The target is the C-terminal domain of sporulation initiation factor Spo0A: MNETEKILCSIGITPNFKGYGYILEAVDILHEHPHKSMEGLYKEIQCKYKVKTWQSVRNAIRYCVARLQVKSNKEAFEKIFEIKLQEDTNIKNSVFLQLIAKNRHY

The starting binder is: SEERERLKKIAEKIAKEILKEAKKKGEPLTKEEVLKILKKYGVEKVEDIIIMKSGDVAAFFAFGKYKFEIFAFIEENEVKAWVVGRVDE

Backbone model:
């Protein structure tokens, strides 16, 4: 299990979620192209995974990010990334993905 | 705005009803069942409905001039509803 997968599982995002593989691919793309637009990112993933619409990719990732509002997941996320989320805050997909991509190390 | 907050409260009611119906059924709702609940509250433009194997539901829709996302987390017995933009954006 790679570093990104370990992070996702620790914050309650598991392989059975549709967006799990999309997040892994998104993080890999952002490593190579850190300034890629979110729509470009979703369309690239759409093409690779043969998803009907790029919005479906975005929405599947959105669900995974929304799970951070479950208390135990929120606490794990805050600990790993050393941040404090305000109550009832739903961070953007872009923020979530960049935090993970930036946190990957050798 | 006053209208944005009114619609957000209705979106929260929709999410709560989805949660209630899923628990009553004892198994995952279908997309058609979720759509029926959305239409009951006057939601006509639905972008996407995602049903997880866990039974969790995500719905993405336009309601008035705003874009909404709602979530029902079945095991956690929690709902969330957020305004994520305007329709003309």
């Amino acid at each position: 299990m790679n570093e990104t997968e370990k992070i996702l599982c620790s914050i309650g995002i598991t392989p059975n979620f549709k967006g799990y593989g999309y997040i892994l691919e998104a993080v890999d793309i952002l490593h190579e192209h850190p300034h890629k637009s979110m729509e470009g990112l979703y369309k690239e993933i759409q093409c690779k995974y043969k998803v009907k619409t790029w919005q479906s990719v975005r929405n599947a990732i959105r669900y995974c990010v929304a799970r951070l509002q479950v208390k135990s997941n929120k606490e794990a996320f805050e600990k790993i990334f050393e941040i404090k989320l305000q109550e009832d805050t739903n961070i953007k997909n872009s923020v979530f993905l960049q935090l993970i991509a930036k946190n990957r190390h050798y | 705005s006053e209208e944005r907050e009114r619609l957000k409260k209705i979106a929260e009611k929709i999410a709560k009803e989805i949660l209630k119906e899923a628990k009553k059924k004892g198994e995952p709702l279908t997309k058609e069942e979720v759509l029926k609940i959305l239409k009951k509250y006057g939601v006509e433009k639905v972008e996407d409905i995602i049903i997880m194997k866990s039974g969790d539901v995500a719905a993405f829709f336009a309601f008035g001039k705003y874009k909404f996302e709602i979530f029902a987390f079945i095991e956690e017995n929690e709902v969330k509803a957020w305004v994520v933009g305007r329709v003309d954006e």

The binder lays a four-stranded sheet against the target helix bearing Arg58, Asn59, Arg62, Tyr63, Ala66 and Arg67, and reaches nearby loops. All structures and binding outcomes here are model predictions, not experimental measurements. Each round makes replacements in the incumbent, the best binder so far.

## Round 1

The predicted call for p.Phe71Tyr/p.Glu76Arg is much worse, with no reliable pose. In the incumbent, Phe71 on strand 3 rests against target Tyr63 and Ala66, while the loop residue Glu76 pairs with target Arg67. Charge reversal could repel that arginine, and the added hydroxyl may fit poorly.

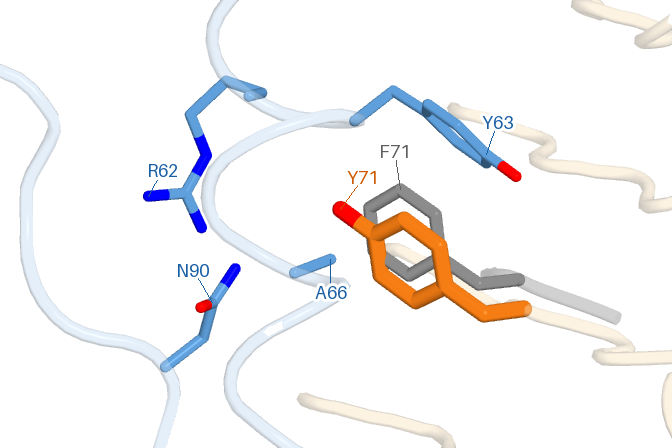
Replacement p.Phe71Tyr near target Arg62, Tyr63, Ala66 and Asn90, with the old side chain gray, the new orange and target residues blue. In every panel, a dashed line is a polar contact in that particular model; the discussion ignores those that don't recur across predictions.

## Round 2

The binder with p.Ile50Val/p.Lys80Val is predicted to underperform the incumbent badly. Its placement is uncertain, but the shorter valines may fall short of target Asn59, which Ile50 touches from strand 1, and target Gln69, which Lys80 touches from strand 4.

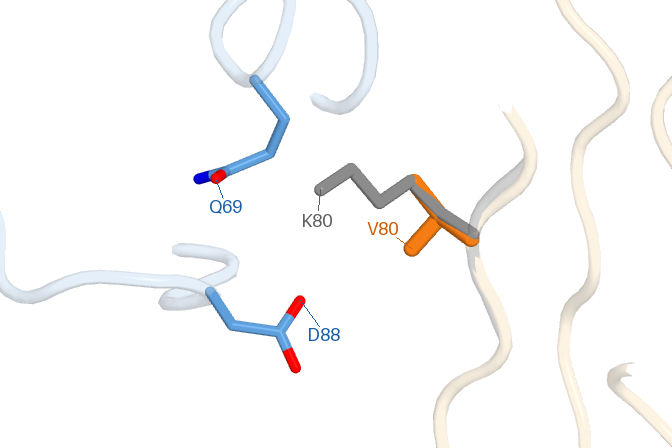
Replacement p.Lys80Val, overlaid on the earlier pose, near target Gln69 and Asp88.

## Round 3

Carrying p.Met52Glu/p.Glu69Asn/p.Trp82Tyr, the binder is improved in predicted binding and becomes the incumbent. On strand 1, Glu52 keeps methionine's contact with target Tyr63, adds Phe17 and hydrogen-bonds to the Lys18 backbone. Binder Ile50 and Ala58 gain contacts with target Ala60 and Tyr63, respectively.

These gains may outweigh the losses. Asn69 gives up a salt bridge to target Arg62 and a hydrogen bond to Asn90. Tyr82 retains target Asn90 but loses Ala66, Gln69 and Asp88. No single replacement can be credited.

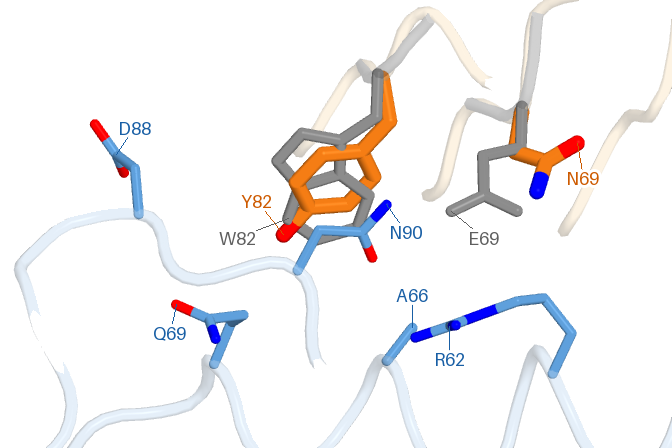
Replacements p.Glu69Asn/p.Trp82Tyr near target Arg62, Ala66, Gln69, Asp88 and Asn90.

## Round 4

With p.Lys31Glu/p.Lys80Met, modelled binding improves, and both replacements are kept. Position 31, on helix 2, makes no lasting target contact before or after. Met80 forfeits lysine's salt bridge to target Asp88 but still lies against Gln69, suggesting that reach matters more than charge. Binder Glu52 now also packs against target Lys18.

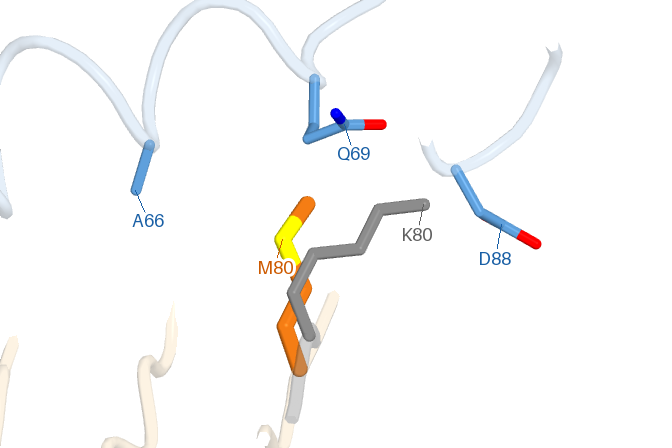
Replacement p.Lys80Met near target Ala66, Gln69 and Asp88.

## Round 5

The computed binding call for p.Glu47Leu/p.Phe73Leu/p.Glu76Ala is a large loss, without a dependable pose. The replacements remove the acids pairing with target Arg58 and Arg67. They also remove the strand 3 ring spanning target Tyr63, Ala66, Arg67 and Val70, a surface leucine probably covers less well.

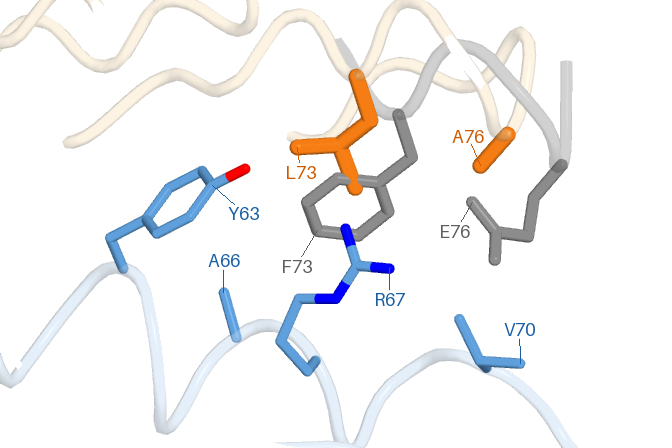
Replacements p.Phe73Leu/p.Glu76Ala near target Tyr63, Ala66, Arg67 and Val70.

## Round 6

For p.Glu52Asn/p.Phe73Ala, the model expects binding to fall sharply and settles on no clear pose. Asparagine is shorter than glutamate and may miss the target Lys18 backbone, while alanine leaves only a methyl group in place of the broad Phe73 ring.

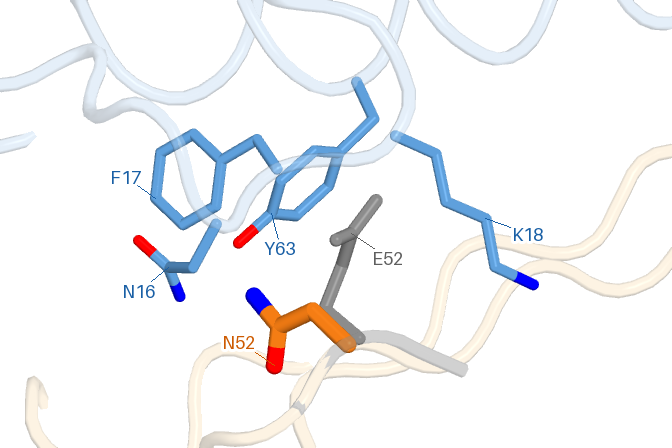
Replacement p.Glu52Asn, overlaid on the earlier pose, near target Asn16, Phe17, Lys18 and Tyr63.

## Round 7

The prediction for p.Asp48Glu/p.Glu52Trp/p.Met80Leu is much worse, and the pose is unresolved. The acid that hydrogen-bonds to target Asn59 is lengthened, a bulky ring replaces the carboxylate beside target Lys18, and a branched chain faces target Gln69. Their effects cannot be separated here.

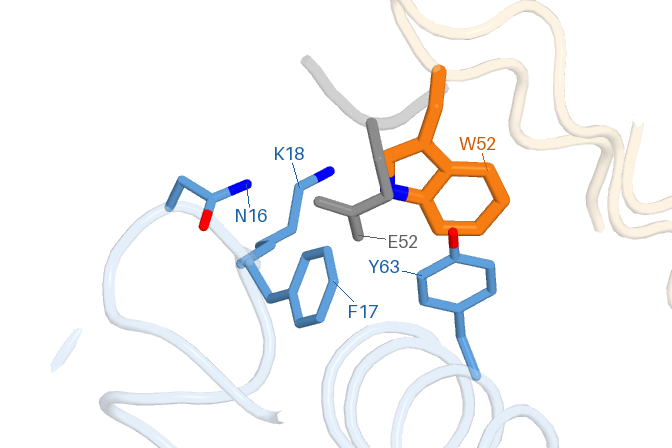
Replacement p.Glu52Trp near target Asn16, Phe17, Lys18 and Tyr63.

## Round 8

The binder with p.Glu47Pro/p.Glu52Pro/p.Phe71Val falls far below the incumbent in predicted binding and cannot be placed reliably. Proline lacks a backbone amide hydrogen, so these replacements could distort strand 1 while removing bonds to target Arg58, Asn59 and Lys18. Valine also offers target Tyr63 and Ala66 less surface.

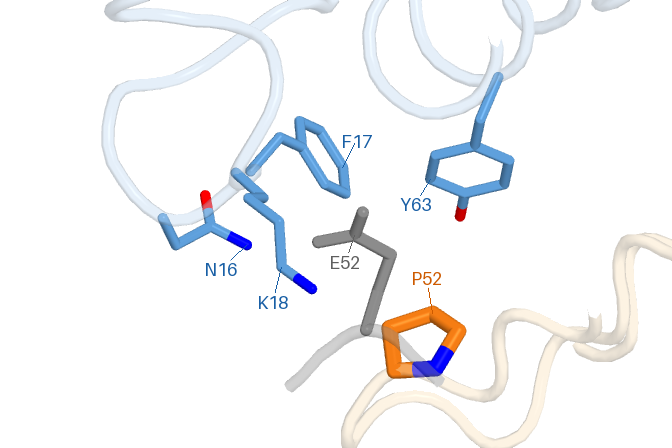
Replacement p.Glu52Pro near target Asn16, Phe17, Lys18 and Tyr63.

## Round 9

Carrying p.Glu47Asn/p.Phe71Asp, the binder is severely impaired in predicted binding, with no trustworthy pose. Neutral asparagine cannot form the salt bridge to target Arg58, and a charge is probably costly to bury against target Tyr63 and Ala66.

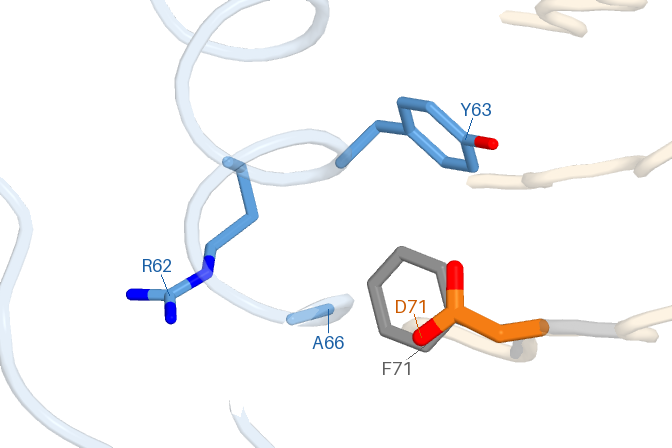
Replacement p.Phe71Asp, overlaid on the earlier pose, near target Arg62, Tyr63 and Ala66.

## Round 10

With p.Asp48Thr/p.Glu52Asp, modelled binding worsens greatly and the pose becomes uncertain. Threonine may not reproduce the acid's hydrogen bond to target Asn59. Asp52 keeps the charge but is one methylene shorter, perhaps too short to reach the target Lys18 backbone.

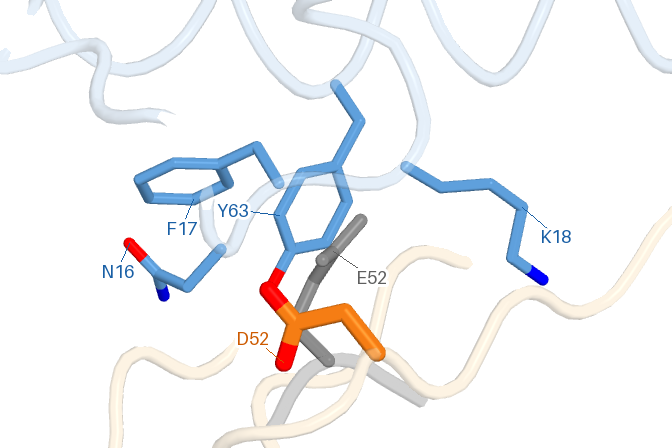
Replacement p.Glu52Asp near target Asn16, Phe17, Lys18 and Tyr63.

## Round 11

The predicted call for p.Glu52Lys/p.Asp56Tyr/p.Phe60Asn is a large loss, leaving no credible pose. Lysine brings positive charge beside target Lys18. On strand 2, the incumbent's Asp56 bonds to target Tyr63 and Arg67, and its Phe60 lies against target Asn59 and Arg62. Losing either that acid or that ring could contribute.

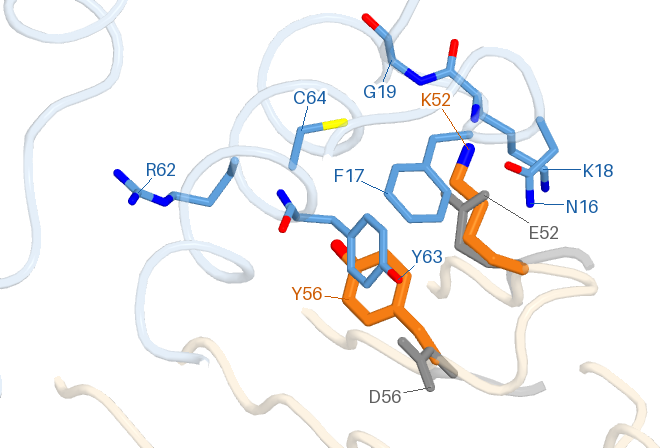
Replacements p.Glu52Lys/p.Asp56Tyr, overlaid on the earlier pose, near target Asn16 to Gly19 and Arg62 to Cys64.

## Round 12

For p.Glu47Asn/p.Ala58Phe/p.Tyr82Leu, the model expects binding to fall steeply and offers no firm placement. The acid facing target Arg58 is again removed. Phenylalanine may crowd target Tyr63 where alanine fits, and leucine may lose tyrosine's contact with target Asn90.

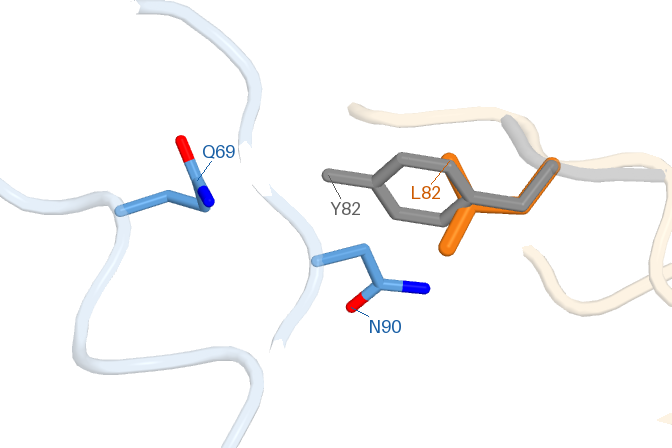
Replacement p.Tyr82Leu, overlaid on the earlier pose, near target Gln69 and Asn90.

## Round 13

The computed call for p.Asp48Glu/p.Lys53Glu is better, giving a new incumbent. Glu48 keeps the hydrogen bond to target Asn59 and now also packs against and hydrogen-bonds to target Ser56. Loop position 53 only grazes target Asn16 with either side chain.

The longer reach of Glu48 is a plausible cause, although it is not tested alone. Its presence here suggests that the loss in round 7 stems from Trp52 or Leu80.

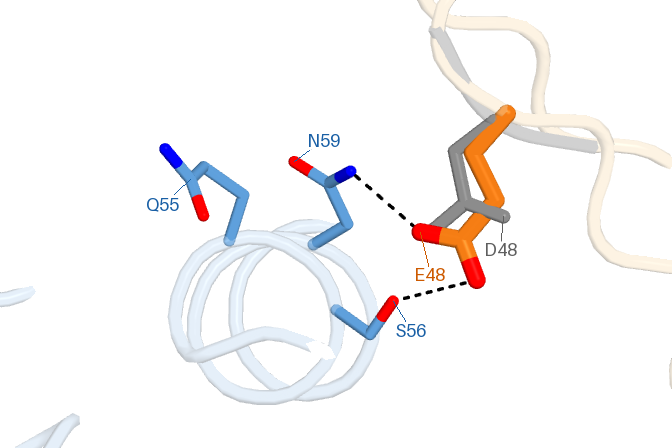
Replacement p.Asp48Glu near target Gln55, Ser56 and Asn59.

## Round 14

The binder with p.Ala58Asp/p.Met80Ser is expected to underperform the incumbent by far, and its pose is doubtful. Aspartate puts a charge where a methyl group meets target Tyr63, and serine is probably too short for target Gln69.

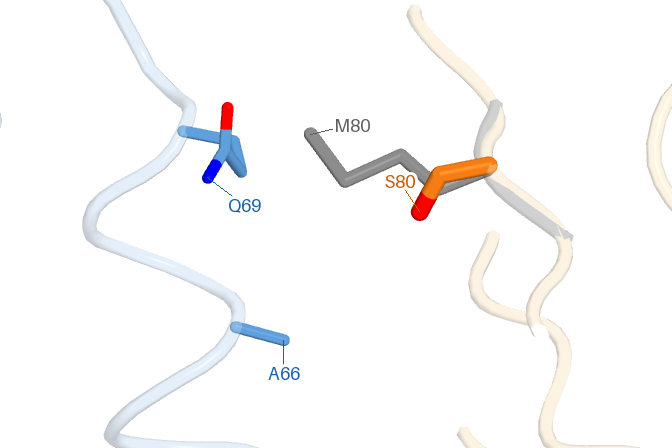
Replacement p.Met80Ser, overlaid on the earlier pose, near target Ala66 and Gln69.

## Round 15

Carrying p.Glu48Asp/p.Phe71Val/p.Phe73Pro, the binder is heavily impaired in predicted binding and lacks a convincing pose. Restoring Asp48 probably forfeits target Ser56, but earlier incumbents tolerate that residue. The likelier cause is losing both rings over target Tyr63 and Ala66, with proline perhaps also bending strand 3.

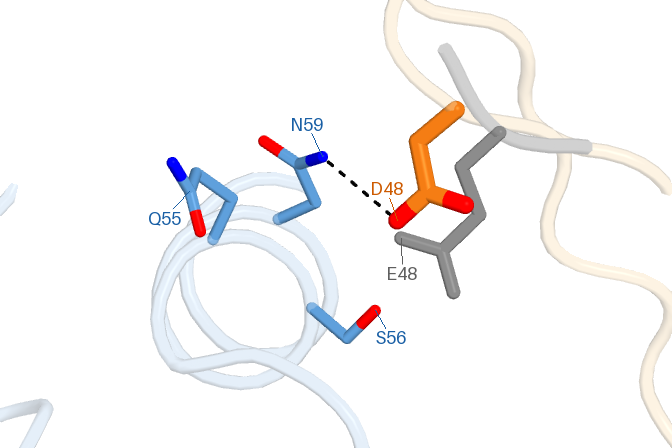
Replacement p.Glu48Asp near target Gln55, Ser56 and Asn59.

## Round 16

With p.Glu52Ala/p.Phe71Val, modelled binding worsens greatly. Both smaller residues still touch target Tyr63, but Ala52 loses the packing and backbone hydrogen bond at target Lys18, and Val71 loses target Ala66. Binder Ile50 also parts from target Ala60, and binder Phe73 from target Tyr63, suggesting that the wider interface loosens.

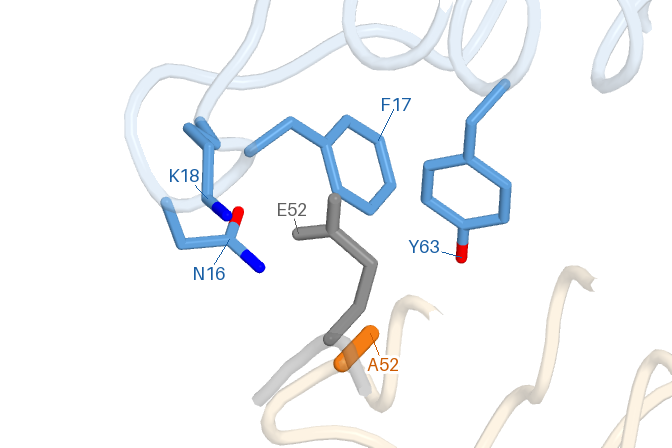
Replacement p.Glu52Ala near target Asn16, Phe17, Lys18 and Tyr63.

## The final design

The best design carries the replacements from rounds 3, 4 and 13. It has a confidently modelled interface and is predicted to bind far better than the starting binder.

Its sequence is: SEERERLKKIAEKIAKEILKEAKKKGEPLTEEEVLKILKKYGVEKVEEIIIEESGDVAAFFAFGKYKFNIFAFIEENEVMAYVVGRVDE

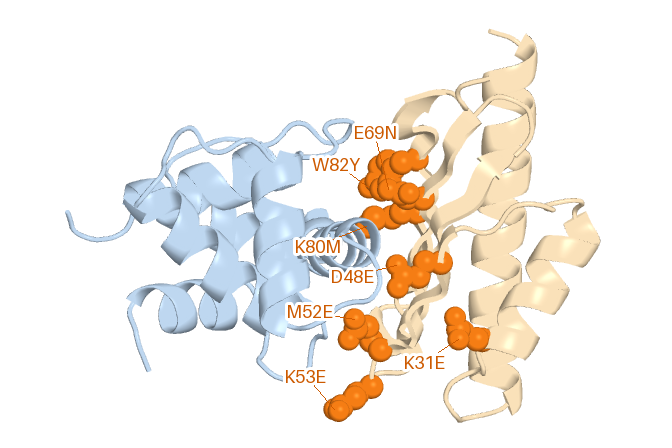
The final complex, with the target pale blue, the binder pale orange and side chains that differ from the start as orange spheres.

Because replacements are always tested together, preferences at single positions remain inferences. The predictions favor a nonpolar center, with binder Phe71 and Phe73 over target Tyr63 and Ala66, a small Ala58 beside them, and Ile50 and Phe60 against target Asn59.

Around this center they favor acids: binder Glu47 for target Arg58, Asp56 and Glu76 for target Arg67, and the long glutamates at 48 and 52 for target Ser56 and the Lys18 backbone. At the edge, unbranched binder Met80 suits target Gln69 and Tyr82 suits target Asn90, while the salt bridges to target Arg62 and Asp88 appear dispensable. The predictions argue against shrinking the central rings, burying charge against target Tyr63, neutralizing or reversing the interface acids, and placing proline in the strands.